Mutating a nanobody against a bacterial plasmid stabilization system protein

The target is a bacterial plasmid stabilization system protein: MREISFSSSFKRSFKKRIKGNVDLEAKFWQKVERFTADPFDQSLKTHKLSGKLDELWSFSVDYDARVLFYFTDEGNAVFVDIGSHDEVY

The starting nanobody, numbered sequentially along its chain, is: EVQLVESGGGLVQPGGSLTLSCAASGSLSGVVYSAWYRQAPGKKRELVAGILNDGLTSYADSVKGRFTISRDNAKNSVYLQMNSLRAEDTAVYYCAVLAREGGLRFHWGQGTLVTVSS

Structure prediction before any mutation:
Amino acid sequence: MREISFSSSFKRSFKKRIKGNVDLEAKFWQKVERFTADPFDQSLKTHKLSGKLDELWSFSVDYDARVLFYFTDEGNAVFVDIGSHDEVY
Amino acid sequence: EVQLVESGGGLVQPGGSLTLSCAASGSLSGVVYSAWYRQAPGKKRELVAGILNDGLTSYADSVKGRFTISRDNAKNSVYLQMNSLRAEDTAVYYCAVLAREGGLRFHWGQGTLVTVSS
Repeated sequence: MREISFSSSFKRSFKKRIKGNVDLEAKFWQKVERFTADPFDQSLKTHKLSGKLDELWSFSVDYDARVLFYFTDEGNAVFVDIGSHDEVY
Repeated sequence: EVQLVESGGGLVQPGGSLTLSCAASGSLSGVVYSAWYRQAPGKKRELVAGILNDGLTSYADSVKGRFTISRDNAKNSVYLQMNSLRAEDTAVYYCAVLAREGGLRFHWGQGTLVTVSS
């Protein structure tokens, strides 16, 4: 089964992001459940960024928030950031 | 295989308090997030309070300052202290736990009814 790890930077951004925003928090966990079933589920709007060295991807939590992540060689995922389009790109 | 069991619901007067408890009937490993949701008649289920495995808590605006979520990791239990209850808090309250057991997924309780009425 695919494992998900949260980096320190993700945890900091996530804690800031959900402060006072329970709706975003609820949506995030719903999307994580979808992600573990299929990282490319249509509702996630997953796409690869044009990053070079780290092969970063993003998926949508809601219209204002996306998660940045990468896949490990074992096929697991590491979440590295969450924020608005302007904050994470 | 693992079941979450809520308790502590009931009838209470406005301004009163209740403590909801949620315990796993077996072991849950890899708990990432625990939460209480509620569903009032005719409404969709809404997140009331959440707690991450490192202790960070969050609350819906409608309950801030009145409700407190906590978790006892040793007992695999999550709690919701509800103070200053109002009629609009009337709902079925559901415990939810996101854990890695059998893949990362939510485990849900059966719900416990809280009625706030004179």

Every structure and every effect on binding here is a prediction model's guess, presumably a reasonable one, and none has been measured.

Trial 1 gives the binder leucine in place of Val32 in CDR1, tyrosine in place of Ser58 in CDR2 and lysine in place of Phe106 in CDR3. By the model, it is less likely to bind than the reference, meaning the best design so far, here the starting one. In the reference, Ser58 hydrogen-bonds to target Glu25, and Phe106 rests against target Trp29 and Glu33. The variant cannot be placed reliably on the target. Losing either interaction could matter, but the three mutations cannot be judged separately.

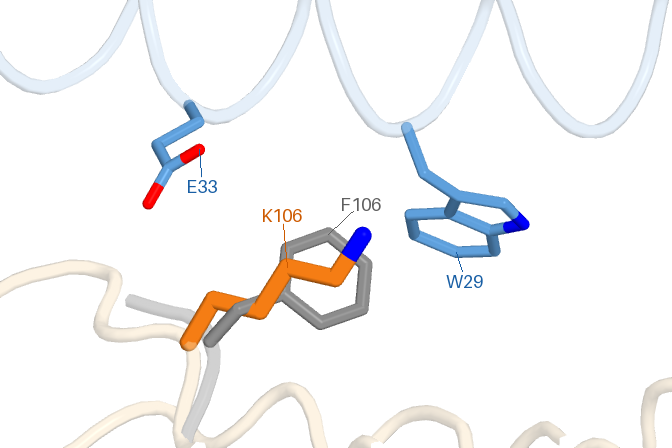
Lysine (orange) in place of Phe106 (gray) near target Trp29 and Glu33 (blue), with the variant laid onto the reference pose. Here and below, any dashes link polar atoms that lie close in one sampled model; the text goes by what most predictions agree on, which may be fewer bonds.

Trial 2 puts phenylalanine in place of Leu52 in CDR2, and the model finds binding less likely. The leucine lies against the aromatic rings of target Phe14 and Trp29. Phenylalanine is chemically a reasonable partner for both, yet the variant has no dependable binding arrangement, so the contacts leave this result unexplained.

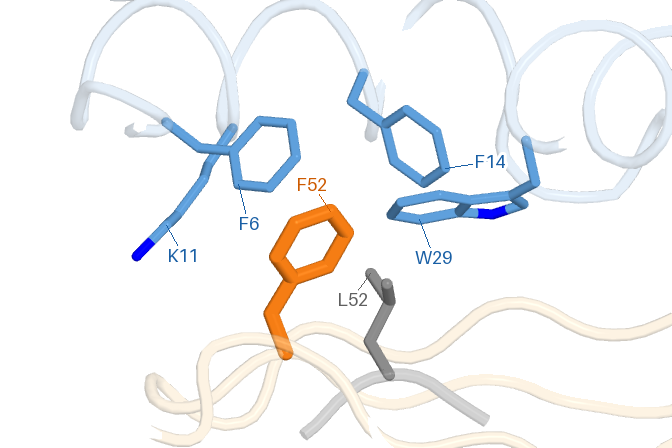
Phenylalanine in place of Leu52, with target Phe6, Lys11, Phe14 and Trp29.

Trial 3 combines valine in place of Tyr33, aspartate in place of Tyr59 and asparagine in place of Phe106. The predicted chance of binding falls. Tyr33, in CDR1, hydrogen-bonds to target Glu25 and, like Phe106, leans on target Trp29, while Tyr59 in CDR2 only grazes target Val22. The variant's position is uncertain. Removing two aromatic neighbors of the target's tryptophan is a plausible cause, though neither is tested alone here.

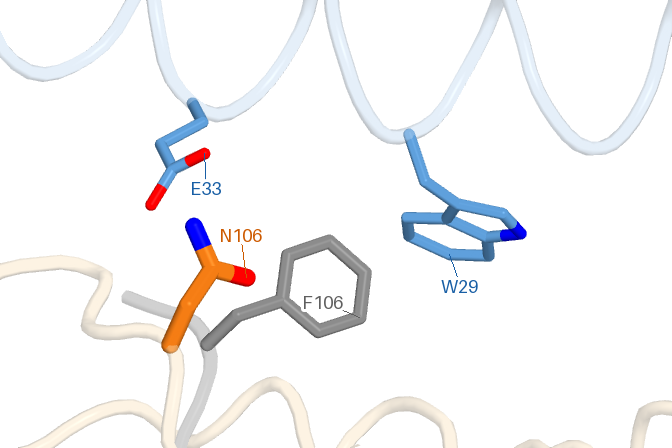
Asparagine in place of Phe106, overlaid on the reference pose beside target Trp29 and Glu33.

Trial 4 introduces asparagine in place of Gly50 and isoleucine in place of Leu56, both in CDR2, with methionine in place of Arg100 in CDR3. This design is computed to be less likely to bind. Gly50 sits just within reach of target Glu25, Leu56 contacts target Lys15, and Arg100 hydrogen-bonds to the backbone of target Ile4. Asparagine needs more room than glycine, and methionine lacks arginine's side-chain donors, but without a trustworthy complex these remain possible reasons only.

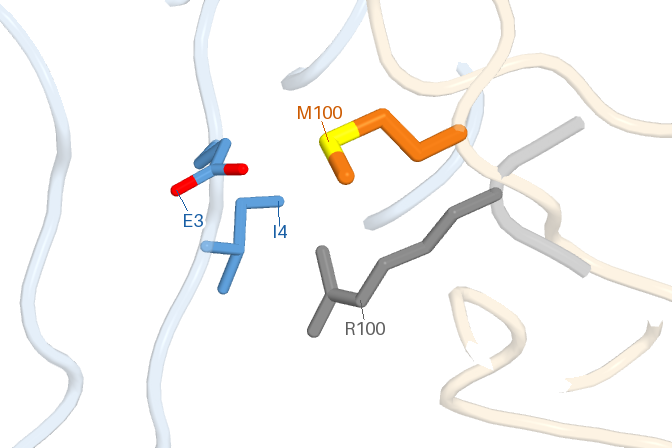
Methionine in place of Arg100, near target Glu3 and Ile4.

Trial 5 tests tryptophan in place of Phe106 alone. Binding becomes less likely in the model. The phenylalanine fits against Trp29 and Glu33 on a target helix, whereas the tryptophan variant finds no convincing placement. Aromatic character alone appears insufficient here, perhaps because the double ring is too bulky.

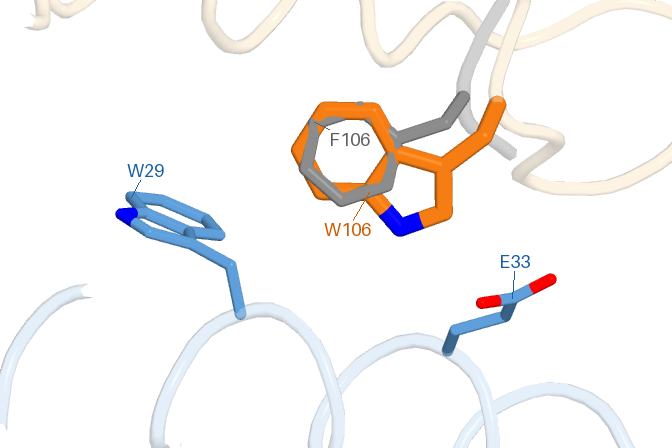
Tryptophan in place of Phe106, beside target Trp29 and Glu33.

Trial 6 takes leucine in place of the binder's Val32 by itself, and the model rates it less likely to bind. The valine only brushes target Phe6, which does little to explain why one extra carbon leaves the complex uncertain. The starting design is still the reference.

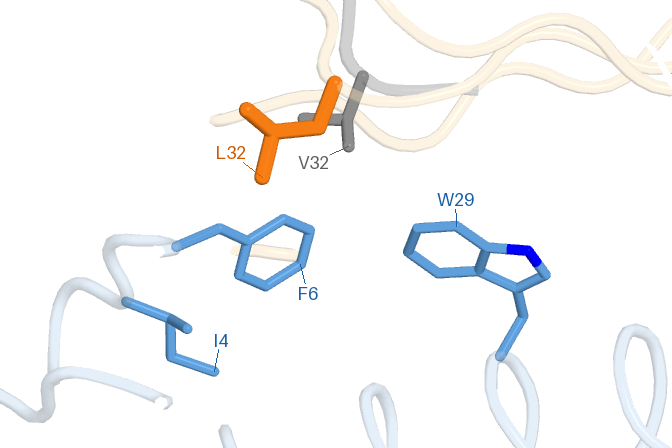
Leucine in place of binder Val32, with target Ile4, Phe6 and Trp29.

Trial 7 puts threonine in place of Leu104 in CDR3. By the model, the design is far more likely to bind, and it becomes the reference. The leucine lay against target Ile4 while its backbone hydrogen-bonded to target Thr36. The threonine instead makes a backbone-to-backbone hydrogen bond with target Arg2, bonds to target Glu3 through both backbone and side chain, and bonds to the backbone of target Ile4. It also nestles against Glu3 and Ile4.

An exposed strand offers backbone groups in need of partners. Threonine probably suits this one because its branched side chain favors an extended conformation and holds a hydroxyl close to the main chain. Contacts appear elsewhere too: binder Tyr33 hydrogen-bonds to target Trp29, binder Phe106 reaches target Val32, and the binder's framework Trp108 hydrogen-bonds to target Glu33.

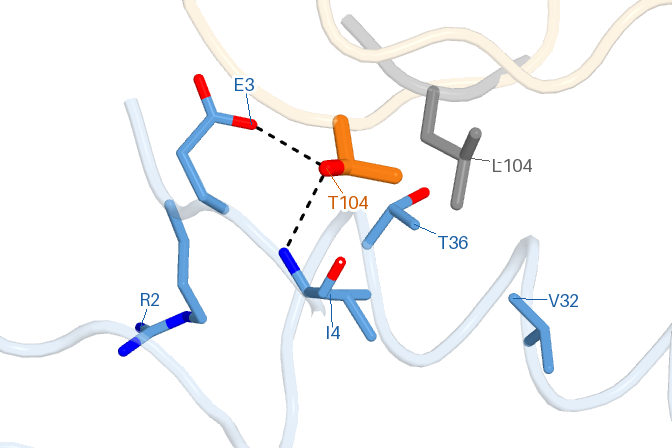
Threonine in place of Leu104, with target Arg2, Glu3, Ile4, Val32 and Thr36.

Trial 8 tries lysine in place of the new Thr104, which makes predicted binding far less likely. The threonine's hydrogen bonds along target Arg2, Glu3 and Ile4 give way to a complex the model cannot settle. Although lysine's charge complements the glutamate, its long, flexible chain presumably cannot stand in for a short, well-positioned hydroxyl.

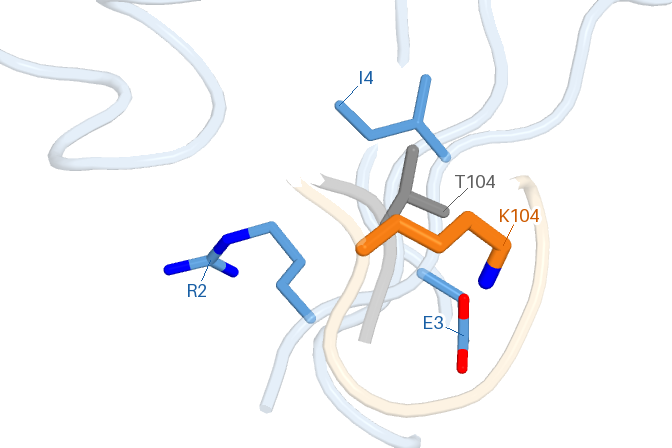
Lysine in place of Thr104, overlaid on the reference pose near target Arg2, Glu3 and Ile4.

Trial 9 brings together leucine in place of binder Val32 and histidines in place of Arg100 and Phe106. The model considers it about as likely to bind as the reference, so none is kept. Leu32 maintains contact with target Phe6, and His100 rests on target Glu3, which the arginine only skimmed. His106 retains target Val32 and Glu33 but loses Trp29. Meanwhile, binder Leu98 gains target Val32, and binder Trp108 no longer presses against target Glu33. These gains and losses may cancel, with histidine's flat ring partly substituting for phenylalanine's.

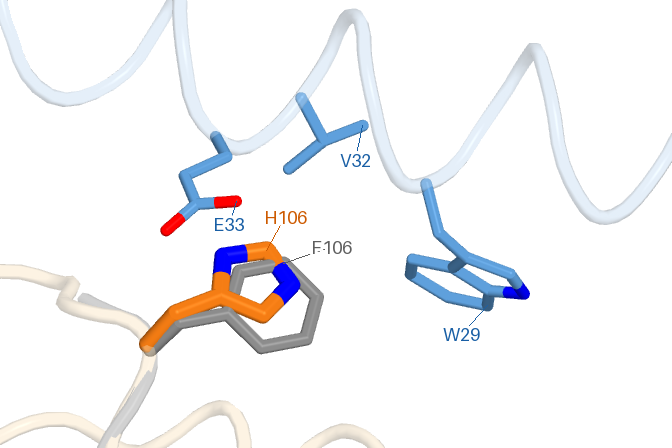
Histidine in place of Phe106, with target Trp29, Val32 and Glu33.

Trial 10 uses isoleucine in place of Thr57 in CDR2. The computed likelihood of binding hardly moves, and the reference stands. Neither side chain makes a lasting contact with the target, which probably explains why exchanging a hydroxyl for more hydrocarbon matters so little.

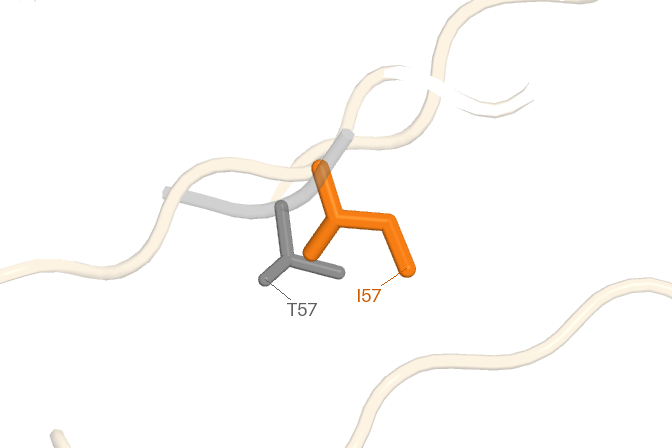
Isoleucine in place of Thr57, with no target residue near enough to draw.

Trial 11 puts glutamate in place of Gly55 in CDR2. Binding is about equally likely by the model, and the mutation is not adopted. Neither residue steadily touches the target, but contacts around it shift. Binder Asp54 loses its salt bridge to target Lys15, while binder Leu52 gains target Phe6 and binder Leu56 gains target Phe14. The added hydrophobic contact may offset the lost charge pair.

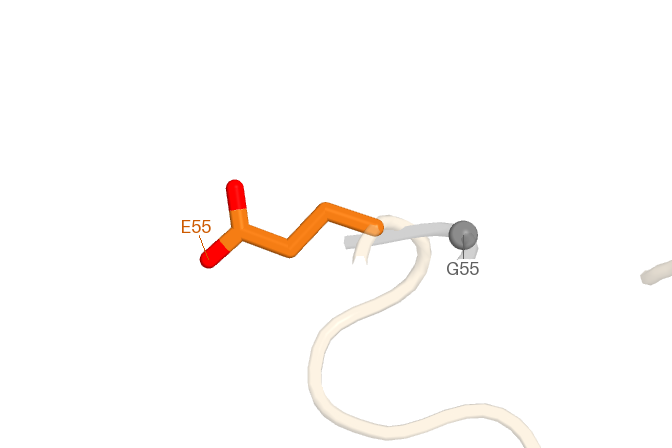
Glutamate in place of Gly55, with no target residue close enough to show.

Trial 12 tests serine in place of Thr104, and the model judges it less likely to bind. Serine preserves the hydrogen bonds to the backbones of target Arg2 and Ile4 and still lies against Glu3 and Ile4, but the hydrogen bonds to Glu3 disappear. Since serine is threonine without its methyl group, that branch seems to help orient the hydroxyl and the surrounding backbone.

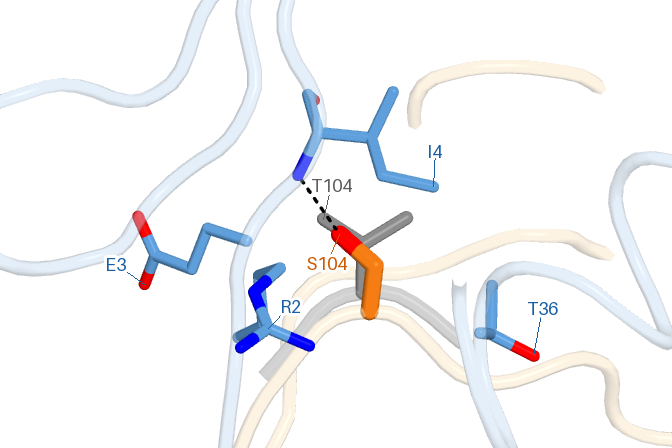
Serine in place of Thr104, with target Arg2, Glu3, Ile4 and Thr36.

Trial 13 carries isoleucine in place of Tyr33, methionine in place of Tyr59 and histidine in place of Arg105 in CDR3. Its modelled chance of binding drops sharply. In the reference, Tyr33 hydrogen-bonds to target Glu25 and Trp29 and lies against the tryptophan. Tyr59 scarcely reaches target Val22, and Arg105 only grazes target Met1 and Thr36. No reliable complex emerges. Loss of the ring and hydroxyl of Tyr33 is a natural suspect, although the other mutations may contribute.

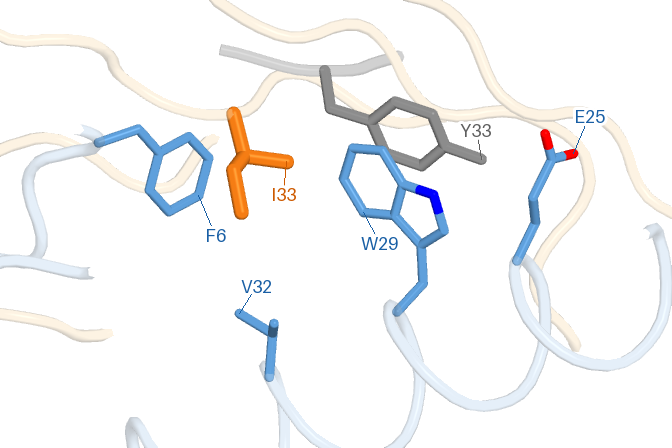
Isoleucine in place of Tyr33, among target Phe6, Glu25, Trp29 and Val32.

Trial 14 has threonine in place of Ser58, tyrosine in place of Arg100 and valine in place of Thr104. According to the model, it is much less likely to bind. Thr58 keeps the hydrogen bond to target Glu25 and packs against it and Ile18, while Tyr100 contacts target Glu3 and bonds to the Ile4 backbone. Val104, however, leaves the target's strand for Thr36, bonding to it through the backbone as the original leucine did.

The binder also loses the Asp54 salt bridge to target Lys15, the Phe106 contact with target Val32 and the Trp108 hydrogen bond to target Glu33. Valine has threonine's shape without its hydroxyl, so the result fits a need for that group, though it does not isolate it.

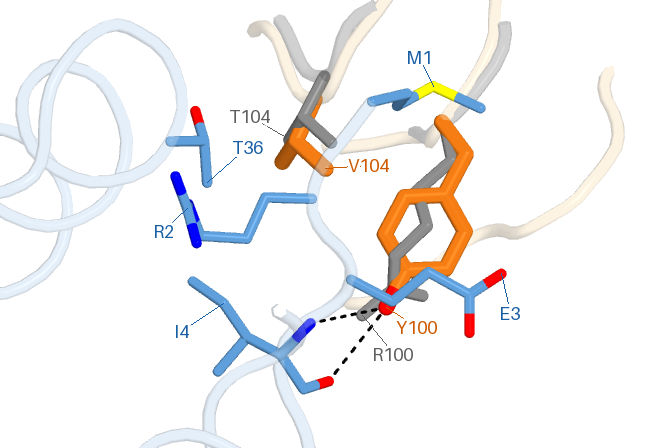
Valine in place of Thr104 and tyrosine in place of Arg100 near target Met1 through Ile4 and Thr36, with the old binder laid onto the new pose.

Trial 15 puts proline in place of Arg100, leaving the design far less likely to bind in the prediction. The arginine only brushes target Glu3 and Ile4, and proline still brushes Glu3, so direct contacts explain little. Farther away, binder Trp108 loses both its hydrogen bond and its packing with target Glu33, while binder Leu98 gains target Val32. Proline's constrained backbone may distort CDR3.

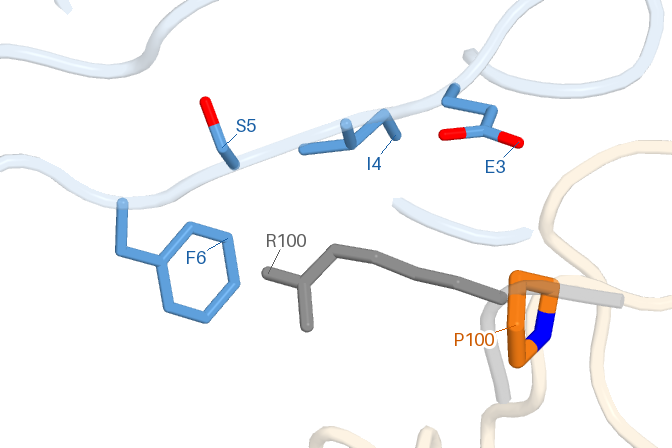
Proline in place of Arg100, with target Glu3, Ile4, Ser5 and Phe6.

Trial 16 tries leucine in place of Phe106. The model makes binding much less likely. Phenylalanine spans target Trp29, Val32 and Glu33, whereas the leucine variant cannot be positioned with confidence. Hydrophobicity alone seems inadequate, and a flat ring may cover this helix surface better than a branched chain.

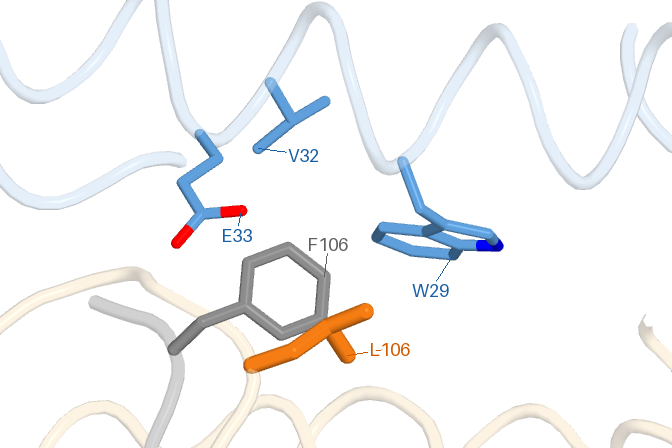
Leucine in place of Phe106, beside target Trp29, Val32 and Glu33.

Trial 17 combines isoleucine in place of binder Val32, phenylalanine in place of Leu52 and glutamate in place of Gly55. The result is more likely to bind, by the model, and becomes the reference. Ile32 keeps the contact with target Phe6, and Glu55 has no steady partner. Phe52 retains leucine's contacts with target Phe14 and Trp29 and extends to Phe6, Phe10 and Lys11. Binder Asn53 also meets target Lys11, although Tyr33 loses its hydrogen bond to target Glu25 and Asp54 its salt bridge to target Lys15.

Fuller packing in the target's aromatic cluster may outweigh those polar losses, but the credit belongs to the combination. Phe52 alone was unfavorable in trial 2, so its value apparently depends on context, perhaps on Thr104 or the accompanying mutations.

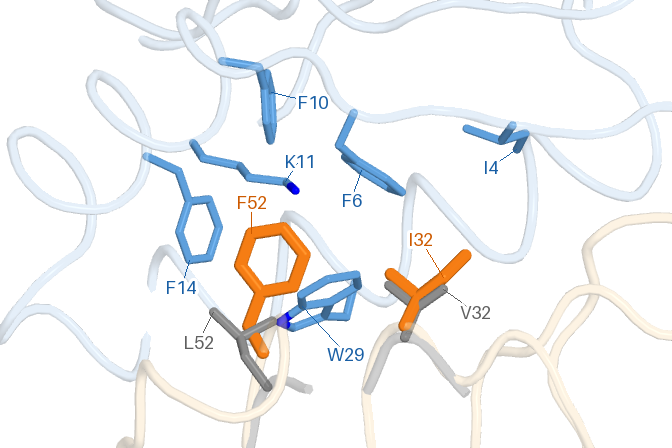
Phenylalanine in place of Leu52 and isoleucine in place of binder Val32, with target Ile4, Phe6, Phe10, Lys11, Phe14 and Trp29.

The best design overall carries Ile32, Phe52, Glu55 and Thr104, and the model rates it far more likely to bind than the start. Its sequence is: EVQLVESGGGLVQPGGSLTLSCAASGSLSGVIYSAWYRQAPGKKRELVAGIFNDELTSYADSVKGRFTISRDNAKNSVYLQMNSLRAEDTAVYYCAVLAREGGTRFHWGQGTLVTVSS

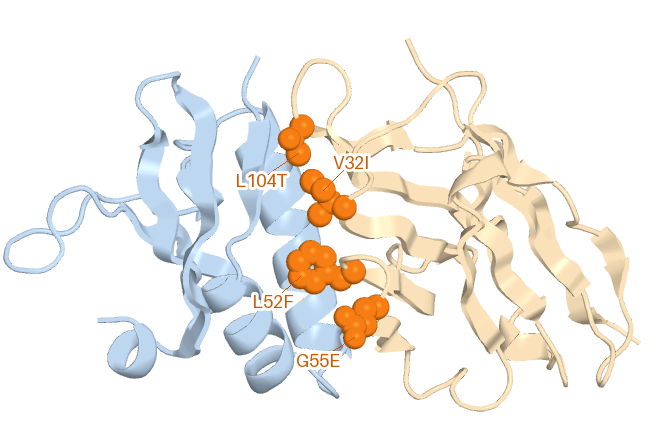
The whole final complex, with the target pale blue, the binder pale orange and the side chains that differ from the start as orange spheres.

Against this target, the predictions most clearly favor a CDR3 that hydrogen-bonds along target Arg2, Glu3 and Ile4. Threonine at binder position 104, with both a hydroxyl and a branch, does better than leucine, lysine or serine. They also favor aromatic binder residues around target Trp29: Tyr33 to pack and hydrogen-bond, Phe106 to cover the helix and, in the final combination, Phe52 to reach the target's phenylalanine cluster. Binder Ile32, Leu47, Leu56 and Leu98 add hydrophobic contact, while Ser58 and Trp108 supply hydrogen bonds to target Glu25 and Glu33, respectively.

The predictions argue against proline at binder position 100, against leucine or tryptophan at 106 and, less certainly, against aliphatic replacements for Tyr33, which appear only alongside other mutations. They tolerate the mutations tried at positions 55 and 57, which make no steady contact with the target.